# Reading a nanobody interface on a cytidyltransferase-like protein

The surface covered by this nanobody is a patch of helices and adjoining loops, where nonpolar side chains lie beside acidic ones. It belongs to the target, a bacterial cytidyltransferase-like domain-containing protein.

Target sequence: MKVLTFGTFDNLHPGHIAYLSEAADMGDVTIIVARDQNVEHIKGRVPEGNEQERLLALEEVFPDATVVLGDNEDYLKPVRDAAPDVILMGYDQKLPPGVTEEDLPCPVQRAAAYNPEEYKSSLRRENG

Starting nanobody: EVQLVESGGGLVQAGGSLRLSCVASGIISDDDVMAWYRQPPGNERDWVATIAEDITVYADSVKGRFTVSRDNAKNTLYLQMNSLEPEDTATYYCWDINRRIWGQGTLVTVSS

Backbone model:
């Protein structure tokens, strides 16, 4: 079963690991990492890690997954290239601008919320 | 600065158990994504396991035999290794993914 995931994955935290672990339990995972340009366009700021650093971190944590960069111009290109059986989205994740579920080549499922009240815990200061 | 020091390695017979420790000199928190890697003699480093808060992910080769745990009061990450096989022989490293900090490693040798 081919499972597609996507996101920015800047400064990996337990929420990211929970999401990707759920995908890995479902099957063979492809992880699409958002390009720096697209993140800036959508979120209004540059990620702390550049796209290559964010991709490398995922390969280090999930080496059995296929990790690819998104496309600067066509959000659906890497989705079509992966040919997934299912897309796993984060519990509150939004599709990219201009993309609807009807545009997707396969069903969408939502991951379980991981400590949604603990969004503050991912913002807790790190010491050291 | 955070520094990581692994310990607990040694010689053990196949079927045996060892518990590795990774002690951080600075504070590590539940939000830190930590991992264990291993480097067999003459080979590249292989991923073993990842821990973030109460989430653990294991390489297929160690599932059911290895367990990662954390003691935040001691700033220590543990790797409990059971049912050891000769193929588990390697230098074991802990890794802080976001800080990109490796420890110096601890050698585990599993004899037949």
């Amino acid at each position: 079963m081919k499972v597609l995931t996507f996101g920015t994955f800047d400064n990996l935290h337990p929420g990211h690991i929970a999401y990707l672990s759920e995908a890995a339990d479902m099957g063979d995972v492809t992880i699409i990492v958002a390009r720096d340009q697209n993140v800036e366009h959508i979120k209004g700021r540059v990620p702390e890690g550049n796209e290559q650093e964010r991709l490398l971190a995922l390969e280090e944590v999930f080496p059995d997954a296929t990790v690819v960069l998104g496309d600067n111009e066509d959000y659906l290109k890497p989705v079509r290239d992966a040919a997934p059986d299912v897309i796993l989205m984060g519990y509150d994740q939004k599709l990219p601008p201009g993309v609807t579920e009807e545009d997707l080549p396969c069903p969408v499922q939502r991951a379980a919320a991981y400590n949604p009240e603990e969004y503050k815990s991912s913002l807790r200061r790190e010491n050291g | 600065e955070v520094q990581l020091v692994e310990s607990g390695g040694g010689l053990v017979q196949a079927g045996g158990s060892l518990r590795l420790s990774c002690v951080a000199s600075g504070i590590i928190s539940d939000d830190d994504v930590m991992a264990w890697y291993r480097q067999p003699p003459g080979n590249e480093r292989d991923w073993v396991a990842t821990i973030a808060e109460d989430i653990t992910v294991y390489a297929d080769s160690v599932k059911g035999r290895f367990t990662v745990s954390r003691d935040n009061a001691k700033n220590t990450l543990y790797l409990q290794m059971n049912s050891l096989e000769p193929e588990d022989t390697a230098t074991y490293y802990c890794w802080d993914i976001n800080r990109r900090i490796w420890g110096q490693g601890t050698l585990v040798t599993v004899s037949s």

However plausible they look, all structures and binding effects here are predictions, not measurements. Numbering is sequential along each chain, without an antibody scheme. Each step makes two swaps in the current lead, the best binder so far.

## The CDRs against the target's helices

Problem 1. Binder Ser29 (CDR1) has no steady contact, while Ile97 (CDR3) rests on target Ala57, Glu60 and Val61. Which should bind more strongly, the starting design or p.Ser29Arg with p.Ile97Arg?

Solution. The starting design, by a wide predicted margin. Arg29 finds no partner, while Arg97 meets target Leu12 and forms a salt bridge with Glu60. That bridge may not repay the lost nonpolar packing.

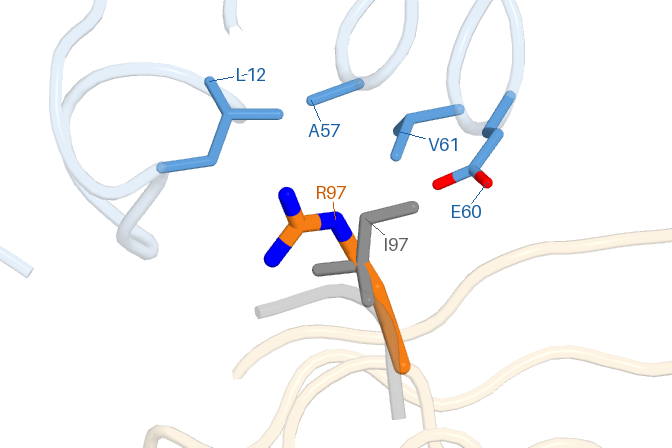
The swap p.Ile97Arg, old side chain gray and new orange, with target Leu12, Ala57, Glu60 and Val61 in blue. Here and below, any dashes link polar atoms that lie close in one sampled model; some don't hold up in repeat predictions, and the text doesn't count them.

Problem 2. In CDR2, Ala52 touches target Pro14 and Ile17, and Asp54 hydrogen-bonds to target Tyr114. What is the verdict on p.Ala52Val with p.Asp54Glu?

Solution. Strongly detrimental, as modelled. No reliable binding arrangement emerges, so contacts cannot explain why.

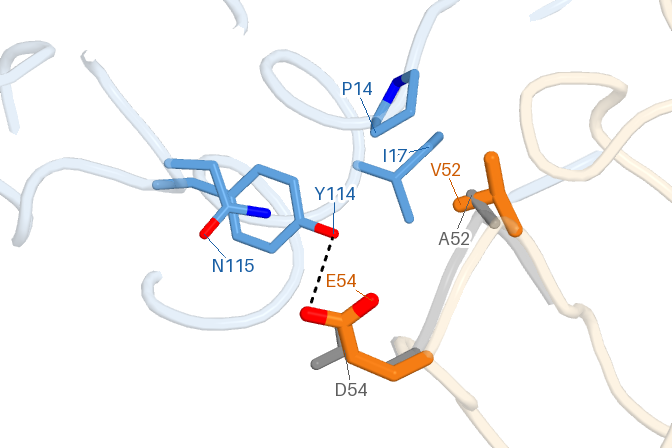
The swaps p.Ala52Val and p.Asp54Glu with target Pro14, Ile17 and Tyr114.

Problem 3. Val33 (CDR1) sits against target Leu12, His13 and Ile17, and Val57 (CDR2) against target Phe62. Does p.Val33Ser with p.Val57Phe hurt or help?

Solution. It hurts predicted binding badly. The binder's placement becomes uncertain; lost nonpolar surface at 33 or crowding at 57 could be responsible.

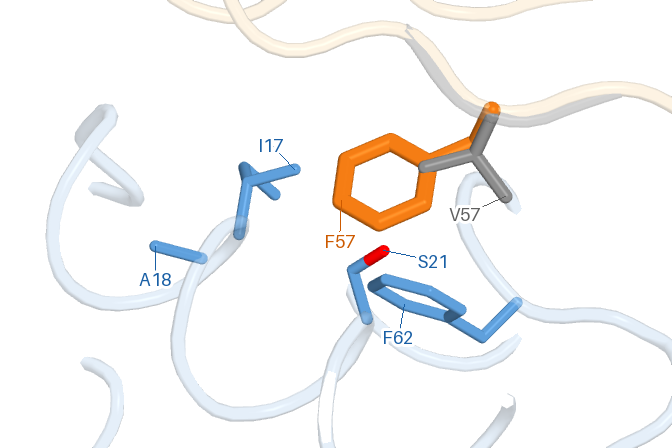
The swap p.Val57Phe, overlaid on the earlier pose, with target Ile17, Ser21 and Phe62.

Problem 4. Asp31 (CDR1) grazes target Leu12, His13 and Pro14. Asn98 (CDR3) touches target Asn11 and hydrogen-bonds to Leu12's backbone. Does p.Asp31Gly with p.Asn98Val raise, lower or preserve binding?

Solution. It lowers computed binding. Gly31 skims target His13, Pro14 and Tyr119, Val98 loses contact, and binder Glu53 loses its hydrogen bond to target Asn115. A looser CDR1 may contribute.

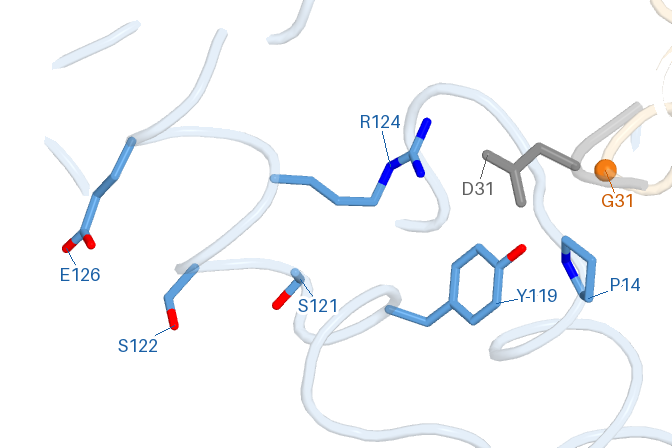
The swap p.Asp31Gly with target Pro14 and Tyr119.

Problem 5. Ala52 and Ile55 (CDR2) share target Pro14 and Ile17, and Ile55 also reaches target Ala18 and Tyr114. How does p.Ala52Phe with p.Ile55Phe change binding?

Solution. It sharply erodes predicted binding. No dependable pose results, perhaps because two rings overfill one patch.

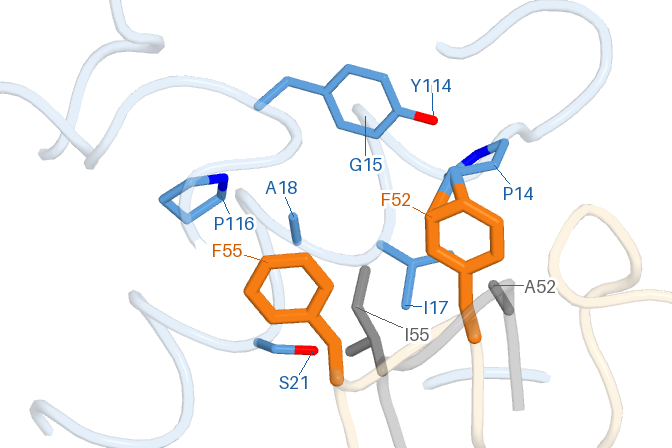
The swaps p.Ile55Phe and p.Ala52Phe with target Pro14, Ile17, Ala18 and Tyr114.

Problem 6. Binder Val33 and Ile55 both lean on target Ile17 and its neighbours. Should you expect p.Val33Ile with p.Ile55Val to leave binding intact or change it?

Solution. Expect a change for the better, making this the current lead. Ile33 keeps its partners, while Val55 holds target Ile17, Ala18 and Tyr114 but releases Pro14. Binder Thr56 gains a backbone hydrogen bond to target Ser21, and framework Trp47 reaches target Phe62, although CDR3 loses some contact. Redistributing nonpolar bulk may seat the binder better.

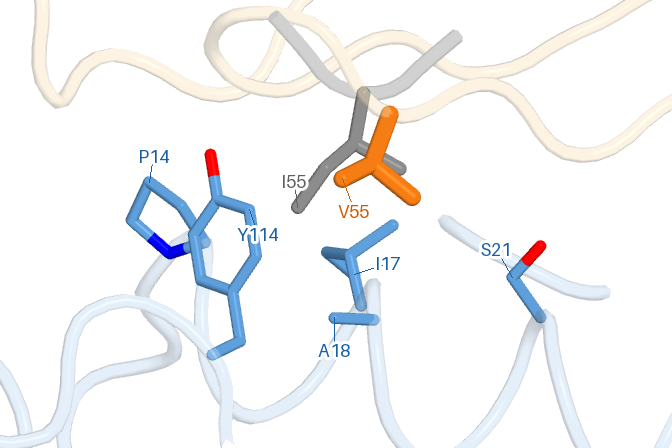
The swap p.Ile55Val with target Pro14, Ile17, Ala18 and Tyr114.

## CDR1 and the rim near target Tyr119

Problem 7. Binder Asp31 now brushes target Pro14 and Tyr119, and Ala59 (CDR2) brushes target Asp64. Which should bind more strongly, the current lead or p.Asp31Arg with p.Ala59Leu?

Solution. The lead is predicted to be stronger. Arg31 settles on target Tyr119, but Leu59 has no steady partner. The cost may lie elsewhere: binder Trp47 leaves target Phe62 and Asp64, and binder Thr50 loses its hydrogen bond to target Val61.

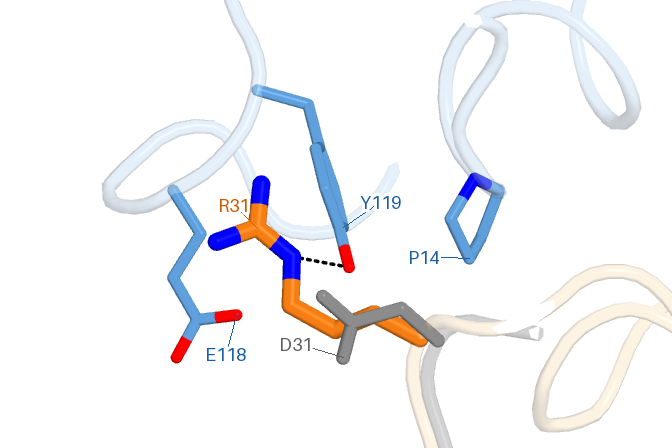
The swap p.Asp31Arg with target Pro14, Glu118 and Tyr119.

Problem 8. Binder Asp31 skims that same rim, and Asp54 hydrogen-bonds to target Tyr114. What is the verdict on p.Asp31Leu with p.Asp54Thr?

Solution. Very detrimental in the prediction. Leu31 lies against target Pro14 and Tyr119, but Thr54 only grazes target Tyr114. The Thr56 and Trp47 contacts gained in step 6 vanish, possibly outweighing the new packing.

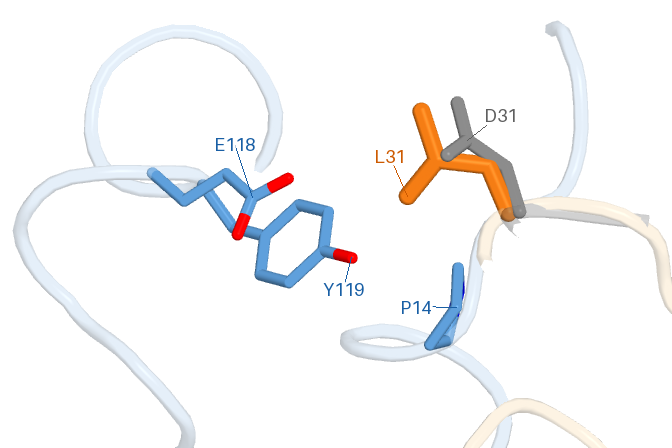
The swap p.Asp31Leu with target Pro14, Glu118 and Tyr119.

Problem 9. Binder Asp31 lightly touches the rim, while Arg100 (CDR3) forms a salt bridge with target Glu60. Does p.Asp31Tyr with p.Arg100Tyr hurt or help?

Solution. It greatly hurts modelled binding. Tyr31 meets target Pro14, but Tyr100 scarcely reaches target Glu60. Binder Trp95 now touches that glutamate, probably a poor substitute for an opposite charge.

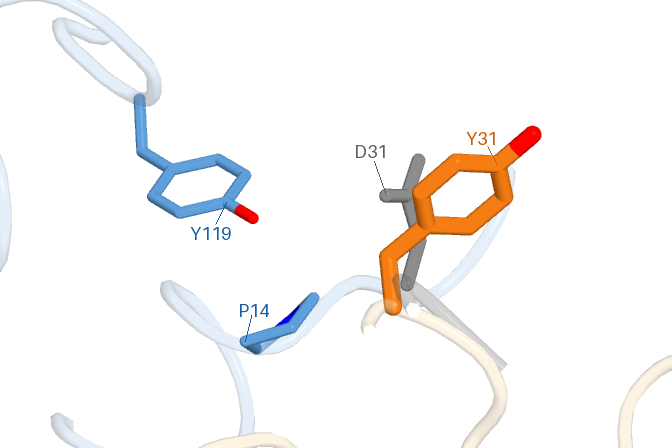
The swap p.Asp31Tyr with target Pro14 and Tyr119.

## CDR2 and CDR3 across the face

Problem 10. Binder Val55 covers target Ile17, Ala18 and Tyr114, and Trp95 (CDR3) grazes target Glu60. Does p.Val55Asp with p.Trp95Tyr raise, lower or preserve binding?

Solution. It steeply lowers predicted binding. The pose is unresolved, plausibly because burying a carboxylate against nonpolar groups is costly.

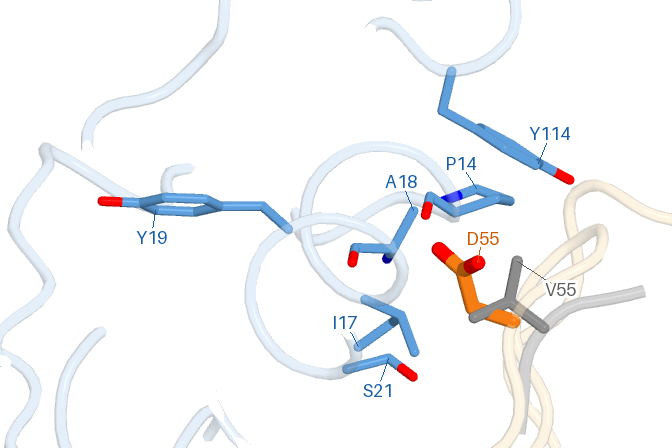
The swap p.Val55Asp, overlaid on the earlier pose, with target Ile17, Ala18 and Tyr114.

Problem 11. Glu53 (CDR2) lies on target Pro14, Tyr114 and Tyr119, hydrogen-bonding to both tyrosines. Binder Val57 touches target Ser21 and Phe62. How does p.Glu53Gly with p.Val57Ala change binding?

Solution. It severely erodes computed binding. Gly53 only skims target Pro14 and Tyr114, and Ala57 loses contact. Both seem too short to reach their partners.

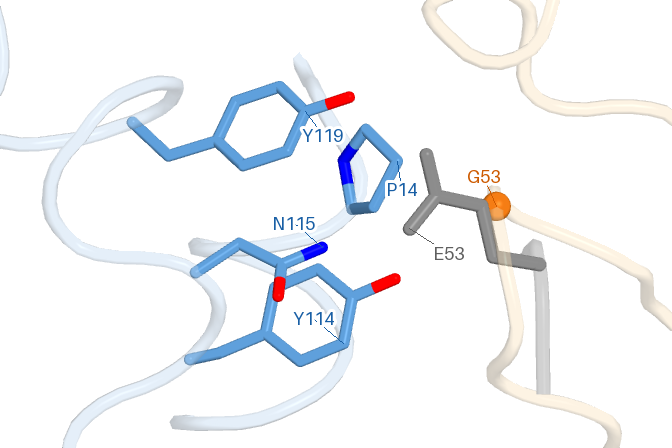
The swap p.Glu53Gly with target Pro14, Tyr114 and Tyr119.

Problem 12. Binder Thr50 (CDR2) and Ile97 both press on target Val61, with Thr50 hydrogen-bonding to its backbone. Should p.Thr50Trp with p.Ile97Asn leave binding intact or change it?

Solution. Expect a large change for the worse. No trustworthy pose emerges; a bulky indole or a polar amide may suit this valine poorly.

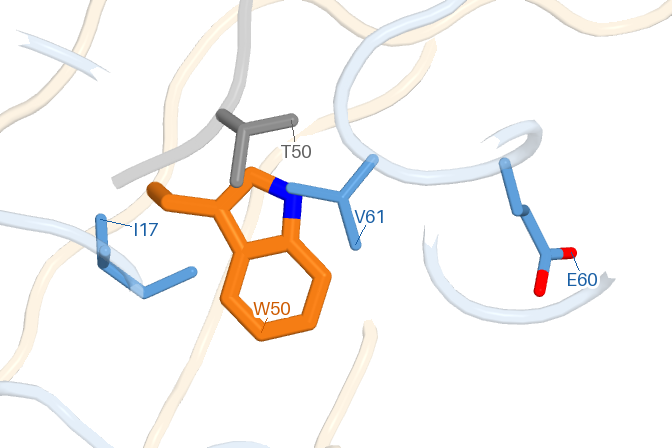
The swap p.Thr50Trp with target Ile17, Glu60 and Val61.

Problem 13. Binder Asp54 hydrogen-bonds to target Tyr114, while binder Asn98 now just brushes target Leu12. Which should bind more strongly, the current lead or p.Asp54Gln with p.Asn98Gly?

Solution. Neither: they look about equivalent in the prediction, so the lead stays. Gln54 grazes target Tyr114 and Gly98 has no steady contact, suggesting that the hydrogen bond is dispensable.

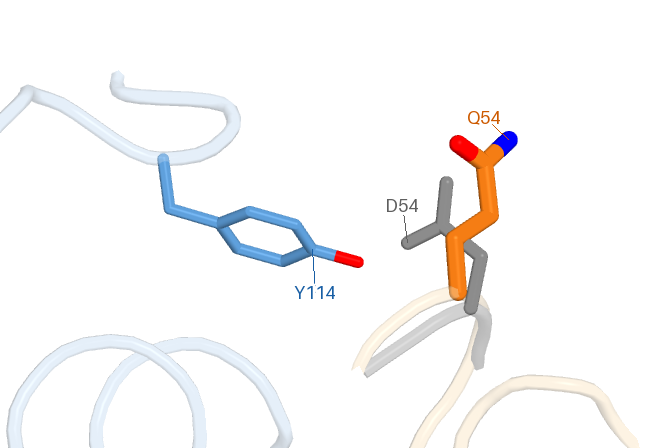
The swap p.Asp54Gln with target Tyr114.

Problem 14. Binder Glu53 hydrogen-bonds to target Tyr114 and Tyr119, as binder Thr56's backbone does to target Ser21. What is the verdict on p.Glu53Asp with p.Thr56Asn?

Solution. Highly detrimental, as computed. Asp53 keeps target Pro14 and Tyr114 but misses Tyr119, and binder Asn56 disengages. Keeping the charge seems insufficient; reach or backbone shape may matter.

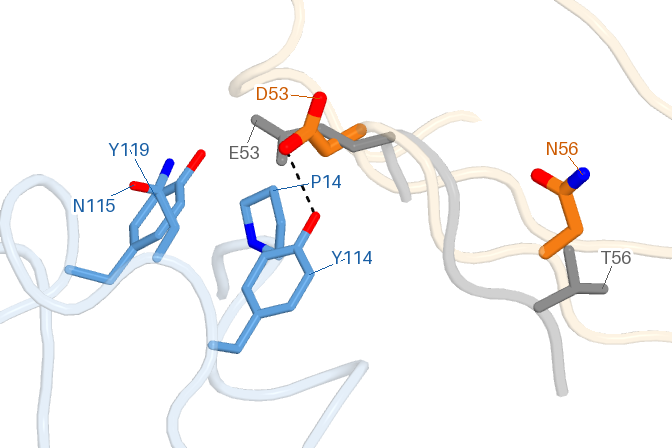
The swaps p.Glu53Asp and p.Thr56Asn with target Pro14, Tyr114 and Tyr119.

Problem 15. Binder Glu53 and Asp54 both hydrogen-bond to target Tyr114. Does p.Glu53Arg with p.Asp54Gln hurt or help?

Solution. It hurts predicted binding heavily, leaving no credible pose. Since Gln54 is tolerated in step 13, the charge reversal at 53 is the likelier cause.

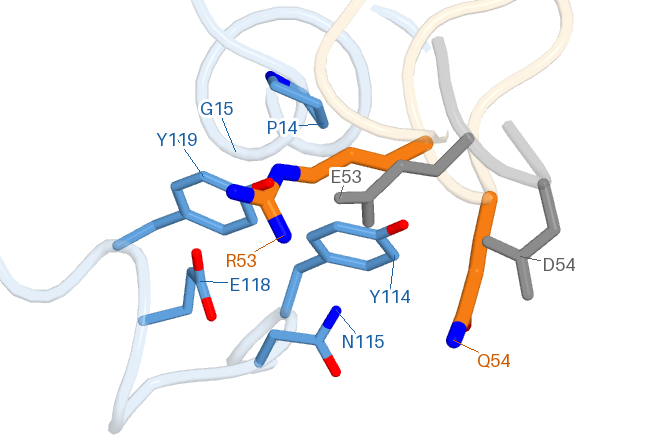
The swaps p.Glu53Arg and p.Asp54Gln, overlaid on the earlier pose, with target Tyr114, Glu118 and Tyr119.

Problem 16. Take the same two binder acids at target Tyr114. Does p.Glu53Phe with p.Asp54Thr raise, lower or preserve binding?

Solution. It greatly lowers modelled binding. Phe53 spreads over target Pro14, Tyr114, Pro116 and Tyr119, while binder Thr54 loses contact. The ring cannot reproduce glutamate's hydrogen bonds, which may explain the drop.

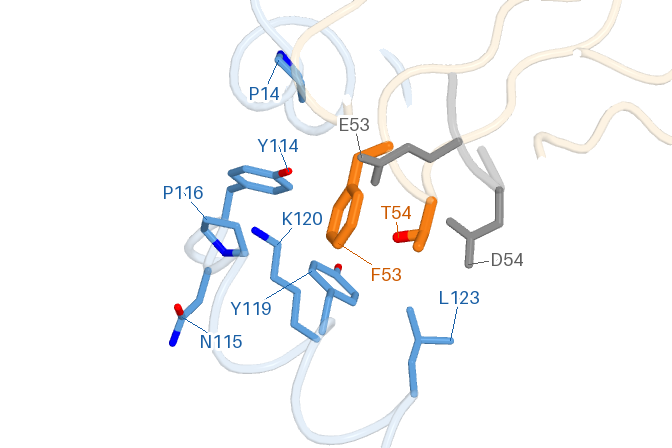
The swaps p.Glu53Phe and p.Asp54Thr with target Pro14, Tyr114, Pro116 and Tyr119.

## The patch around target Pro14 and Ile17

Problem 17. Binder Asp31 grazes target Pro14 and Tyr119, and binder Ala52 sits on target Pro14 and Ile17. How does p.Asp31Lys with p.Ala52Leu change binding?

Solution. It boosts predicted binding and becomes the current lead. Lys31 has no steady contact, while Leu52 adds target His13 to alanine's partners. Binder Ile33 moves from this patch to target Val61, binder Val57 gains target Ile17, and framework Lys63 hydrogen-bonds to target Ala24's backbone. Leucine may fill the space especially well, though the changed charge at 31 could also help.

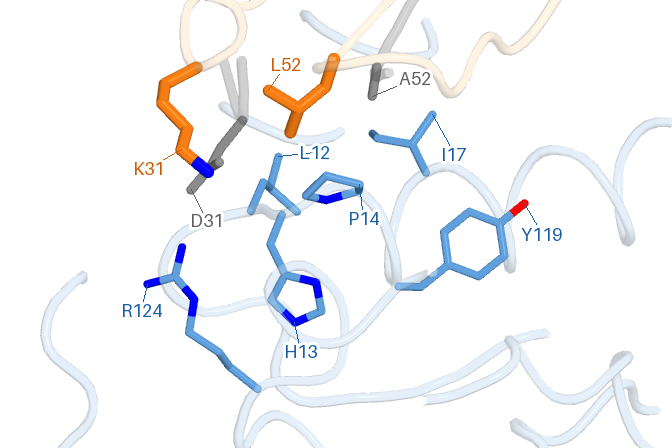
The swaps p.Ala52Leu and p.Asp31Lys with target His13, Pro14, Ile17 and Tyr119.

Problem 18. Binder Ile33 now touches target Val61, and binder Val55 covers target Pro14, Ile17 and Ala18. Should p.Ile33Ala with p.Val55Leu leave binding intact or change it?

Solution. Expect much weaker binding. Leu55 adds target Tyr114, but Ala33 loses contact and binder Val57 leaves target Ile17. Extra bulk at 55 apparently cannot offset a gap at 33, and may itself disturb the fit.

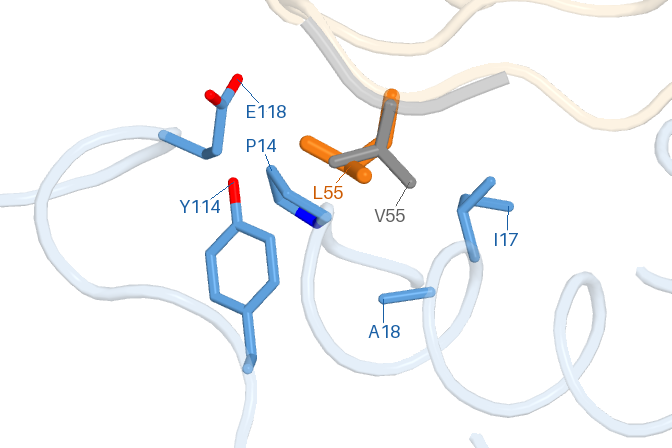
The swap p.Val55Leu with target Pro14, Ile17, Ala18 and Tyr114.

## The whole interface

The best design comes from step 17 and carries p.Asp31Lys, p.Val33Ile, p.Ala52Leu and p.Ile55Val. It is predicted to bind far better than the start, with a confidently modelled interface.

Final nanobody: EVQLVESGGGLVQAGGSLRLSCVASGIISDKDIMAWYRQPPGNERDWVATILEDVTVYADSVKGRFTVSRDNAKNTLYLQMNSLEPEDTATYYCWDINRRIWGQGTLVTVSS

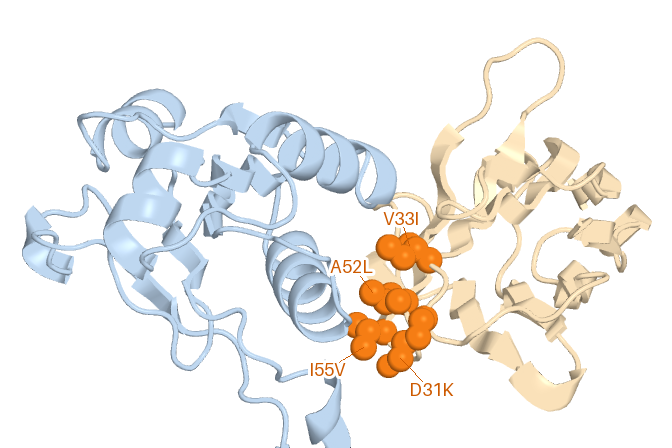
The final complex, target pale blue and binder pale orange, with side chains that differ from the start as orange spheres.

The predictions favor medium-sized aliphatic side chains: binder Leu52, Val55 and Val57 along target Pro14, Ile17, Ala18 and Phe62, and binder Ile33 and Ile97 on target Val61. Framework Trp47 covers the target loop from Phe62 to Asp64. Around this core, they favor keeping binder Glu53 against target Pro14, Arg100 paired with target Glu60, and the hydrogen bonds from binder Thr50, Thr56 and Lys63.

Because the swaps come in pairs, lessons about single positions remain inferences. The predictions argue against aromatic rings at binder positions 50, 52, 55 and 57, polar replacements at 33, 55 and 97, shrinking 33 or 57 to alanine, and trading established contacts for extra packing at the rim.